# Substitutions in a nanobody against a DUF507 domain-containing protein

The target is a bacterial DUF507 domain-containing protein: MKIKPEQVDRLADQLWRAYRAKELIVLKADAAKVRAKIGEIVTRNFQEEEAIEEEARRMLASHAGEVKQAGEADPYKMFLLIKQKLAQKKGFVL

The starting nanobody, numbered sequentially along its chain, is: EVQLLESGGGEVQPGGSLRLSCAASGFSYGDLAMSWYRQAPGKQREWVSVIDDDGQIKYAESVKGRFTISRDNAKNTLYLQMSSLRAEDTAVYYCAKLEIRDTGGIYGIKTYWGQGTLVTVKP

Folding the sequences together gives this model.
């Protein structure tokens, strides 16, 4: 994950304000605990995507010969294809 | 396991045309690209063309403008339309498929190959 903690706080605050303004949540718990939970969910989502990207990079690095044999495919395009396929297999929405 | 079977090879006169087919069968984990390669007698196998899963196409310079790769996903078949054939195009043509492979939760990339189909362009 390349996002900083203060960026996570800003995203969580924006999501919290949007939910509150649209009356999408009813406060059944301390507001600070709910906002902290939103921050945790945002952090986990970015961490999961970063893990998928790192695995795609590892696969390209360790199988460079196989990728080269696919006709000098654009390395960045192949990274995106692998990332998409890994996300699909893991049930992660990109 | 993916299996590939090429067909459509044969003898042709210079300037002639042929269409090669590659039928893919078996279980597929994650399709990345399909390609054509060729190998002339006594030479190394060389790449001819590729079509990736998003439909992006590339050709070797030696065949650009004369060969057309295409794919029918409903039939799981790859094609190579060859025209303006020359003596230098004489070779065994191989279909290849690049896939994501899951081995015990460890992801990798593997290329599957067909047995080849012979194209002979007579002098």
């Amino acid at each position: 994950m390349k996002i900083k903690p203060e960026q996570v706080d800003r995203l969580a605050d924006q999501l919290w304000r949007a939910y509150r303004a649209k009356e999408l949540i009813v406060l059944k718990a301390d507001a600070a605990k709910v906002r902290a939970k939103i921050g945790e969910i945002v952090t986990r989502n970015f961490q999961e995507e970063e893990a998928i990207e790192e695995e795609a990079r590892r696969m390209l690095a360790s199988h460079a010969g196989e990728v080269k044999q696919a006709g000098e495919a654009d390395p960045y395009k192949m990274f995106l294809l692998i990332k998409q396929k890994l996300a699909q297999k893991k049930g992660f929405v990109l | 396991e993916v299996q590939l079977l090429e067909s459509g090879g044969g003898e042709v006169q210079p300037g002639g045309s042929l269409r090669l087919s590659c039928a893919a069968s078996g279980f597929s984990y994650g399709d990345l690209a399909m390609s054509w390669y060729r190998q002339a007698p006594g030479k190394q196998r060389e790449w001819v063309s590729v079509i990736d899963d998003d439909g992006q196409i590339k050709y070797a310079e030696s065949v650009k403008g004369r060969f057309t790769i295409s794919r029918d996903n409903a039939k799981n078949t790859l094609y190579l339309q060859m025209s303006s054939l020359r003596a230098e195009d004489t070779a065994v043509y191989y279909c290849a498929k690049l896939e994501i492979r899951d081995t015990g939760g460890i992801y990798g990339i593997k290329t599957y190959w067909g047995q080849g189909t012979l194209v002979t362009v007579k002098p």

All structures and binding outcomes here are computed predictions, not measurements.

Round 1. The variant with Y29D and D52Y shows improved predicted binding over the start. Binder Tyr52 trades a salt bridge with target Lys77 for broader packing against target Ala73, Lys77, Met78 and Leu81, while binder position 29 keeps its backbone hydrogen bond to target Lys89. Covering this largely nonpolar patch may help, though neither substitution is tested alone. The pair becomes the working design.

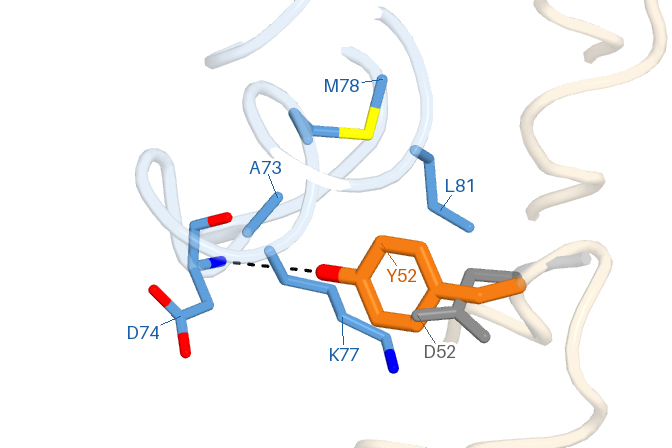
D52Y, with the old side chain gray, the new one orange, and target Ala73, Asp74, Lys77, Met78 and Leu81 blue. These views use one predicted model apiece and draw its polar contacts as dashes; only those that persist from model to model count as bonds in the text.

Round 2. Predicted affinity with Y52M is essentially unaltered. Methionine loses target Leu81 but still lies against target Ala73, Lys77 and Met78, suggesting that a long nonpolar chain can stand in for the ring. The working design keeps Tyr52.

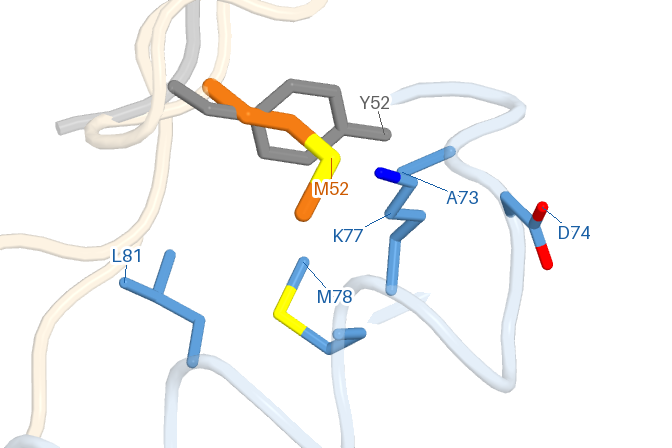
Y52M beside target Ala73, Lys77, Met78 and Leu81.

Round 3. All told, the variant with L98Q and Y107F is predicted to bind much like the working design. Binder Gln98 exchanges packing against target Ala70 and Met78 for a hydrogen bond to target His63. Binder Phe107 retains target Met59, Leu86 and Lys89, so the tyrosine hydroxyl may be dispensable. Neither substitution is kept.

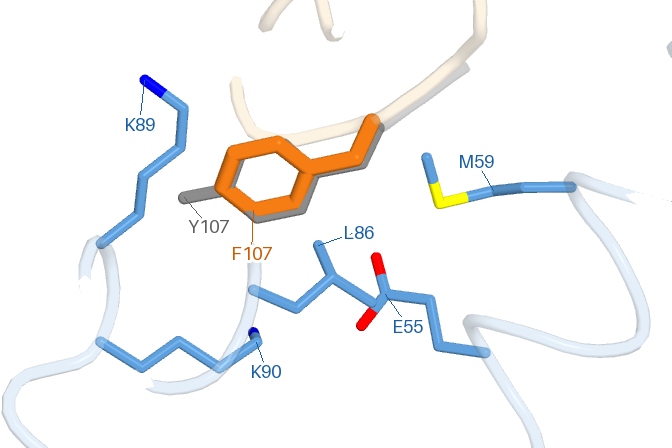
Y107F among target Glu55, Met59, Leu86 and Lys89.

Round 4. For G108Y, the model predicts about the same binding. Like glycine, tyrosine only grazes target Met59 and His63, so the ring seems to add no useful surface. Binder Gly108 stays.

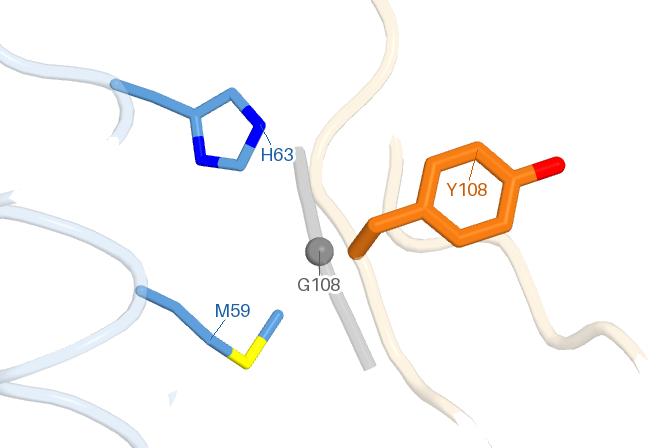
G108Y near target Met59 and His63.

Round 5. Once S35F is made, the predicted interaction is strengthened. Binder Ser35 hydrogen-bonds to the backbone of target Ala70, whereas phenylalanine rests against target Gln69 and Ala70. Burying this helical surface probably outweighs the lost hydrogen bonds, which include some from binder Tyr37. Phe35 joins the working design.

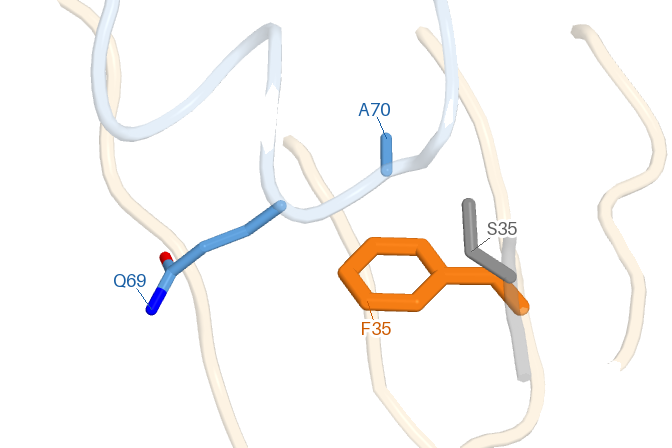
S35F beside target Gln69 and Ala70.

Round 6. The variant with F35L and Y52L shows reduced predicted binding. Binder Leu35 only brushes target Glu66 and Gln69, and binder Leu52 keeps target Leu81 while losing Glu72, Lys77 and Met78. Leucine is nonpolar but apparently lacks the reach needed at one or both sites. Both rings are retained.

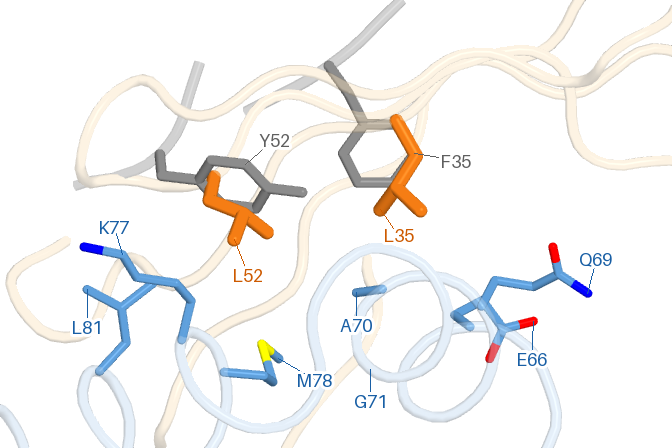
F35L and Y52L with target Gln69, Ala70, Lys77, Met78 and Leu81.

Round 7. With G108S and I109F, predicted affinity is severely compromised. Binder position 108 remains at the margin of the interface. Binder Phe109 adds target Val67 to its packing against Met59, His63 and Ile82, but loses the backbone hydrogen bond to target His63. The ring may displace the loop, although the serine could also contribute. Both are discarded.

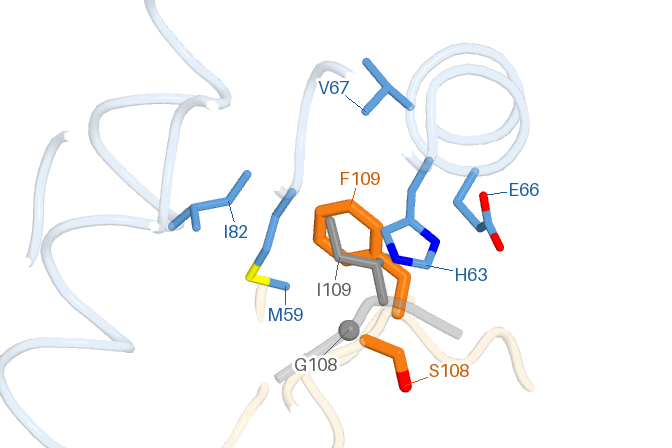
G108S and I109F with target Met59, His63, Val67 and Ile82.

Round 8. Overall, the variant with Y52N and I109L is expected to bind more weakly. Binder Asn52 replaces broad packing with a hydrogen bond to the backbone of target Ala70. Binder Leu109 loses target Ile82 and the backbone bond to target His63. Either loss could matter, and the working design is unchanged.

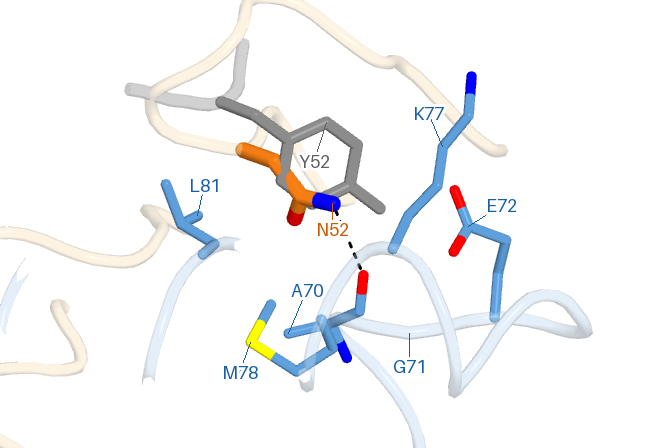
Y52N near target Ala70, Glu72, Lys77, Met78 and Leu81.

Round 9. For D31N, modelled binding is essentially unaltered. Binder Asp31 makes a backbone hydrogen bond to target Lys85, which asparagine scarcely reaches. New bonds elsewhere, including one from binder Lys58 to the backbone of target Glu72, may compensate. The substitution is not adopted in this round.

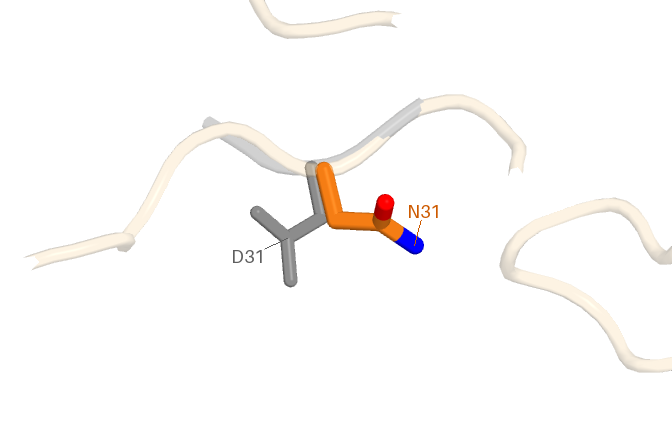
D31N, with no target residue close enough to draw.

Round 10. Once G108Q is made, the predicted interaction is undermined. Glutamine, like glycine, hardly meets target Met59 and His63, but neighboring binder Ile109 loses its backbone bond to His63. Since tyrosine is tolerated in round 4, a shift in the loop is a likelier cause than bulk alone. The binder keeps Gly108.

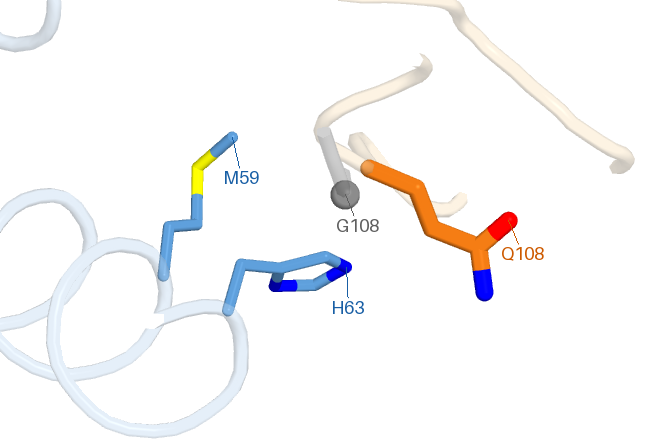
G108Q near target Met59 and His63.

Round 11. The variant with D29S and F35S shows reduced computed binding. Binder Ser29 gives up a salt bridge with target Lys89 and a backbone bond to target Lys85, while binder Ser35 loses the packing against target Gln69 and Ala70. Round 5 suggests that removing the ring explains at least part of the decline. Neither is kept.

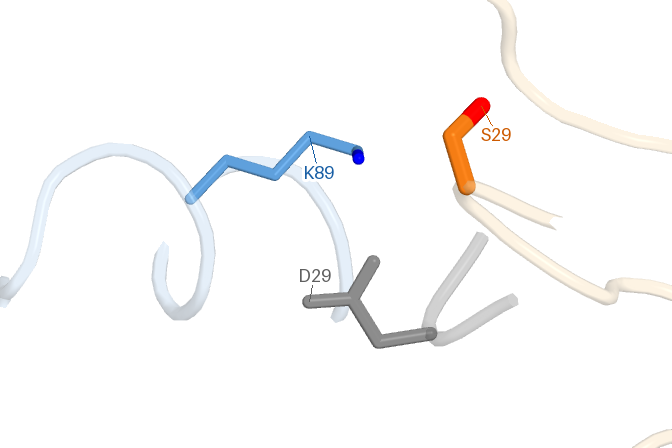
D29S near target Lys89, with the old binder laid onto the new pose.

Round 12. With D29Y and I109L, predicted affinity is compromised. Binder Tyr29 makes a backbone bond to target Lys89 but has no charge for the salt bridge. Binder Leu109 still contacts target Met59, His63 and Ile82, yet again lacks the backbone bond to His63. The two effects cannot be separated, and both substitutions are dropped.

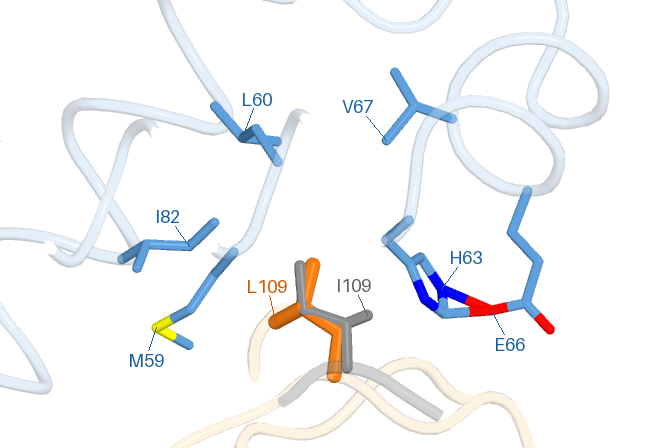
I109L among target Met59, His63, Val67 and Ile82.

Round 13. All told, the I100E variant is predicted to bind far more weakly. Binder Ile100 nestles against target Met59, Ile82, Lys85 and Lys89, whereas glutamate keeps only Lys85 and forms no salt bridge. Nearby lysines can make an acid look attractive, but this site probably needs nonpolar packing and penalizes a buried charge. Ile100 stays.

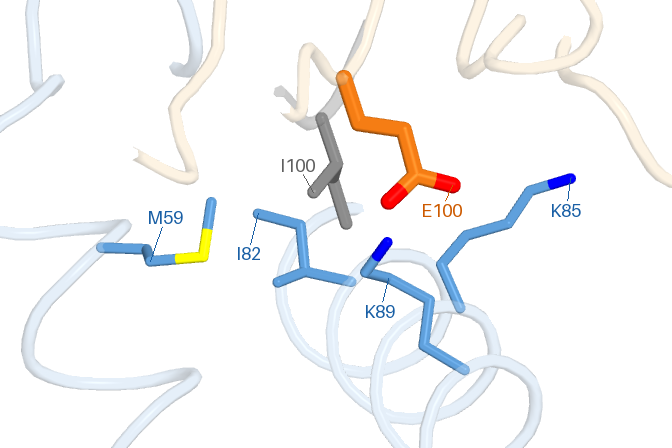
I100E among target Met59, Ile82, Lys85 and Lys89.

Round 14. For D31N with R101V, the model predicts improved binding. Binder Asn31 again only skims target Lys85, and binder position 101 has no lasting target contact as either arginine or valine. Because D31N alone is neutral, the gain appears to need R101V, by itself or in combination, though its contacts do not explain why. Both enter the working design.

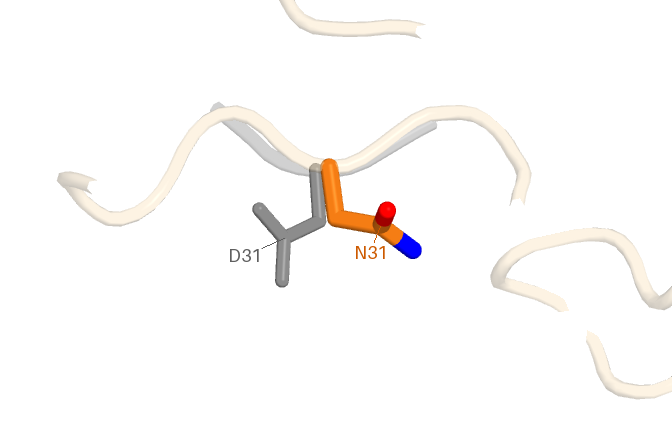
D31N, with no target residue near enough to be shown.

Round 15. Once S28T is made, the predicted interaction is preserved. Serine and threonine both make only glancing contact with target Lys89, so the extra methyl group seems to have little to engage. Binder Ser28 remains.

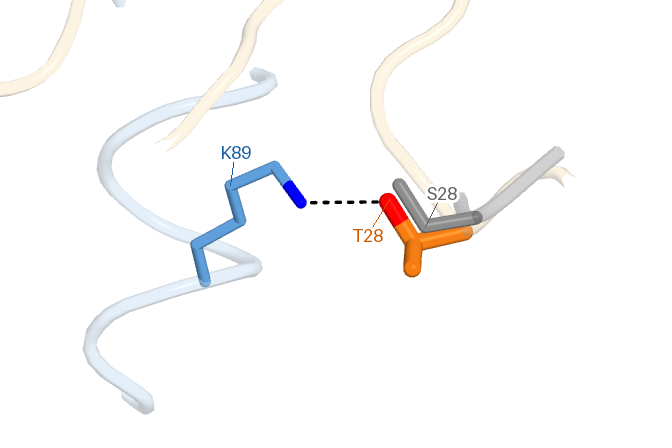
S28T near target Lys89.

Round 16. The Y52R variant shows reduced predicted binding. Arginine hydrogen-bonds to the backbone of target Ala70 and Asp74 and lies against target Ala70, Lys77 and Met78, but loses Ala73 and Leu81. Binder Tyr37 also parts from target Gln69. The new bonds apparently do not repay these losses, and a positive charge beside target Lys77 may add to the cost. The binder keeps Tyr52.

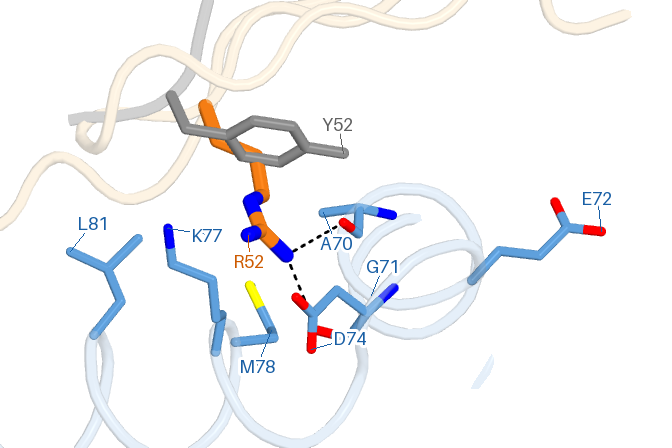
Y52R with target Ala70, Asp74, Lys77, Met78 and Leu81.

Round 17. With F35M and L98I, predicted affinity is compromised. Binder Met35 holds target Ala70 but loses Gln69, and binder Ile98 shifts from target Glu66 and Val67 to Ala70. Thinner coverage of this helix is a plausible cause, with either substitution potentially responsible. Neither is carried forward.

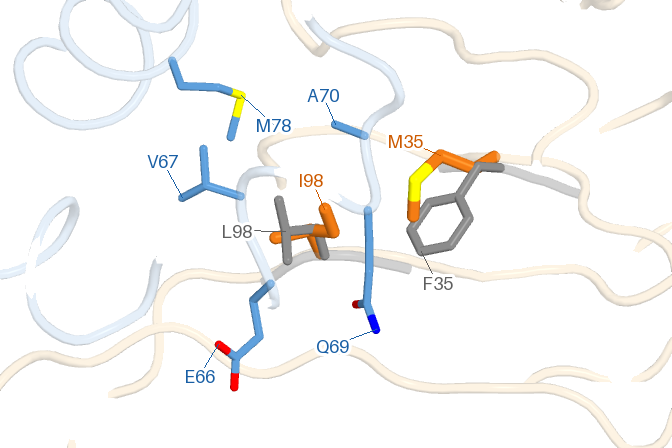
F35M and L98I with target Glu66, Val67, Gln69 and Ala70.

The best design of the series carries Y29D, D31N, S35F, D52Y and R101V. It is predicted to bind far better than the start, with moderate confidence in the modelled interface.

Its sequence is: EVQLLESGGGEVQPGGSLRLSCAASGFSDGNLAMFWYRQAPGKQREWVSVIYDDGQIKYAESVKGRFTISRDNAKNTLYLQMSSLRAEDTAVYYCAKLEIVDTGGIYGIKTYWGQGTLVTVKP

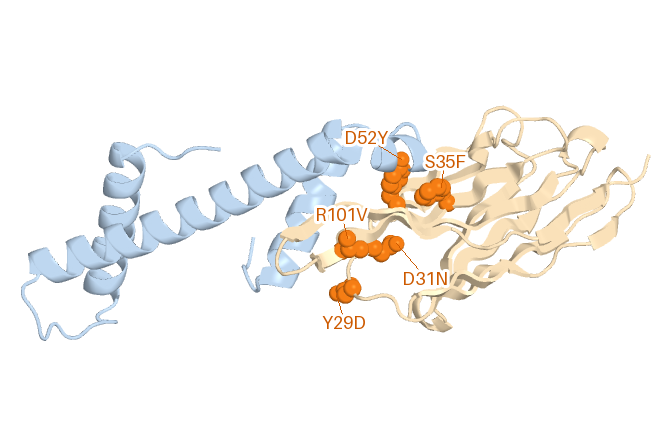
The final complex, with the target pale blue, the binder pale orange, and side chains that differ from the start as orange spheres.

Against this target, the predictions favor nonpolar side chains that reach well across its helices. Binder position 35 does best with phenylalanine against target Gln69 and Ala70. Position 52 suits tyrosine or methionine over target Ala73 and Met78. In CDR3, the predictions favor binder Ile100 and Ile109 against target Met59 and Ile82, with the backbone bond from Ile109 to target His63 intact. An aromatic ring at binder position 107 covers target Met59, Leu86 and Lys89.

Polar contacts surround this core. Binder Asp53 and Asp54 pair with target Lys85 and Lys77, and binder Tyr37 and Trp47 bond to the target backbone, although none of these positions is varied. Valine appears preferable to arginine at binder position 101, at least alongside Asn31.

The predictions argue most clearly against glutamate at binder position 100, and also against arginine at 52 and glutamine at 108. Leucine or methionine at 35, leucine or asparagine at 52, and leucine or phenylalanine at 109 look unfavorable too, with the caution that each is seen only alongside another substitution.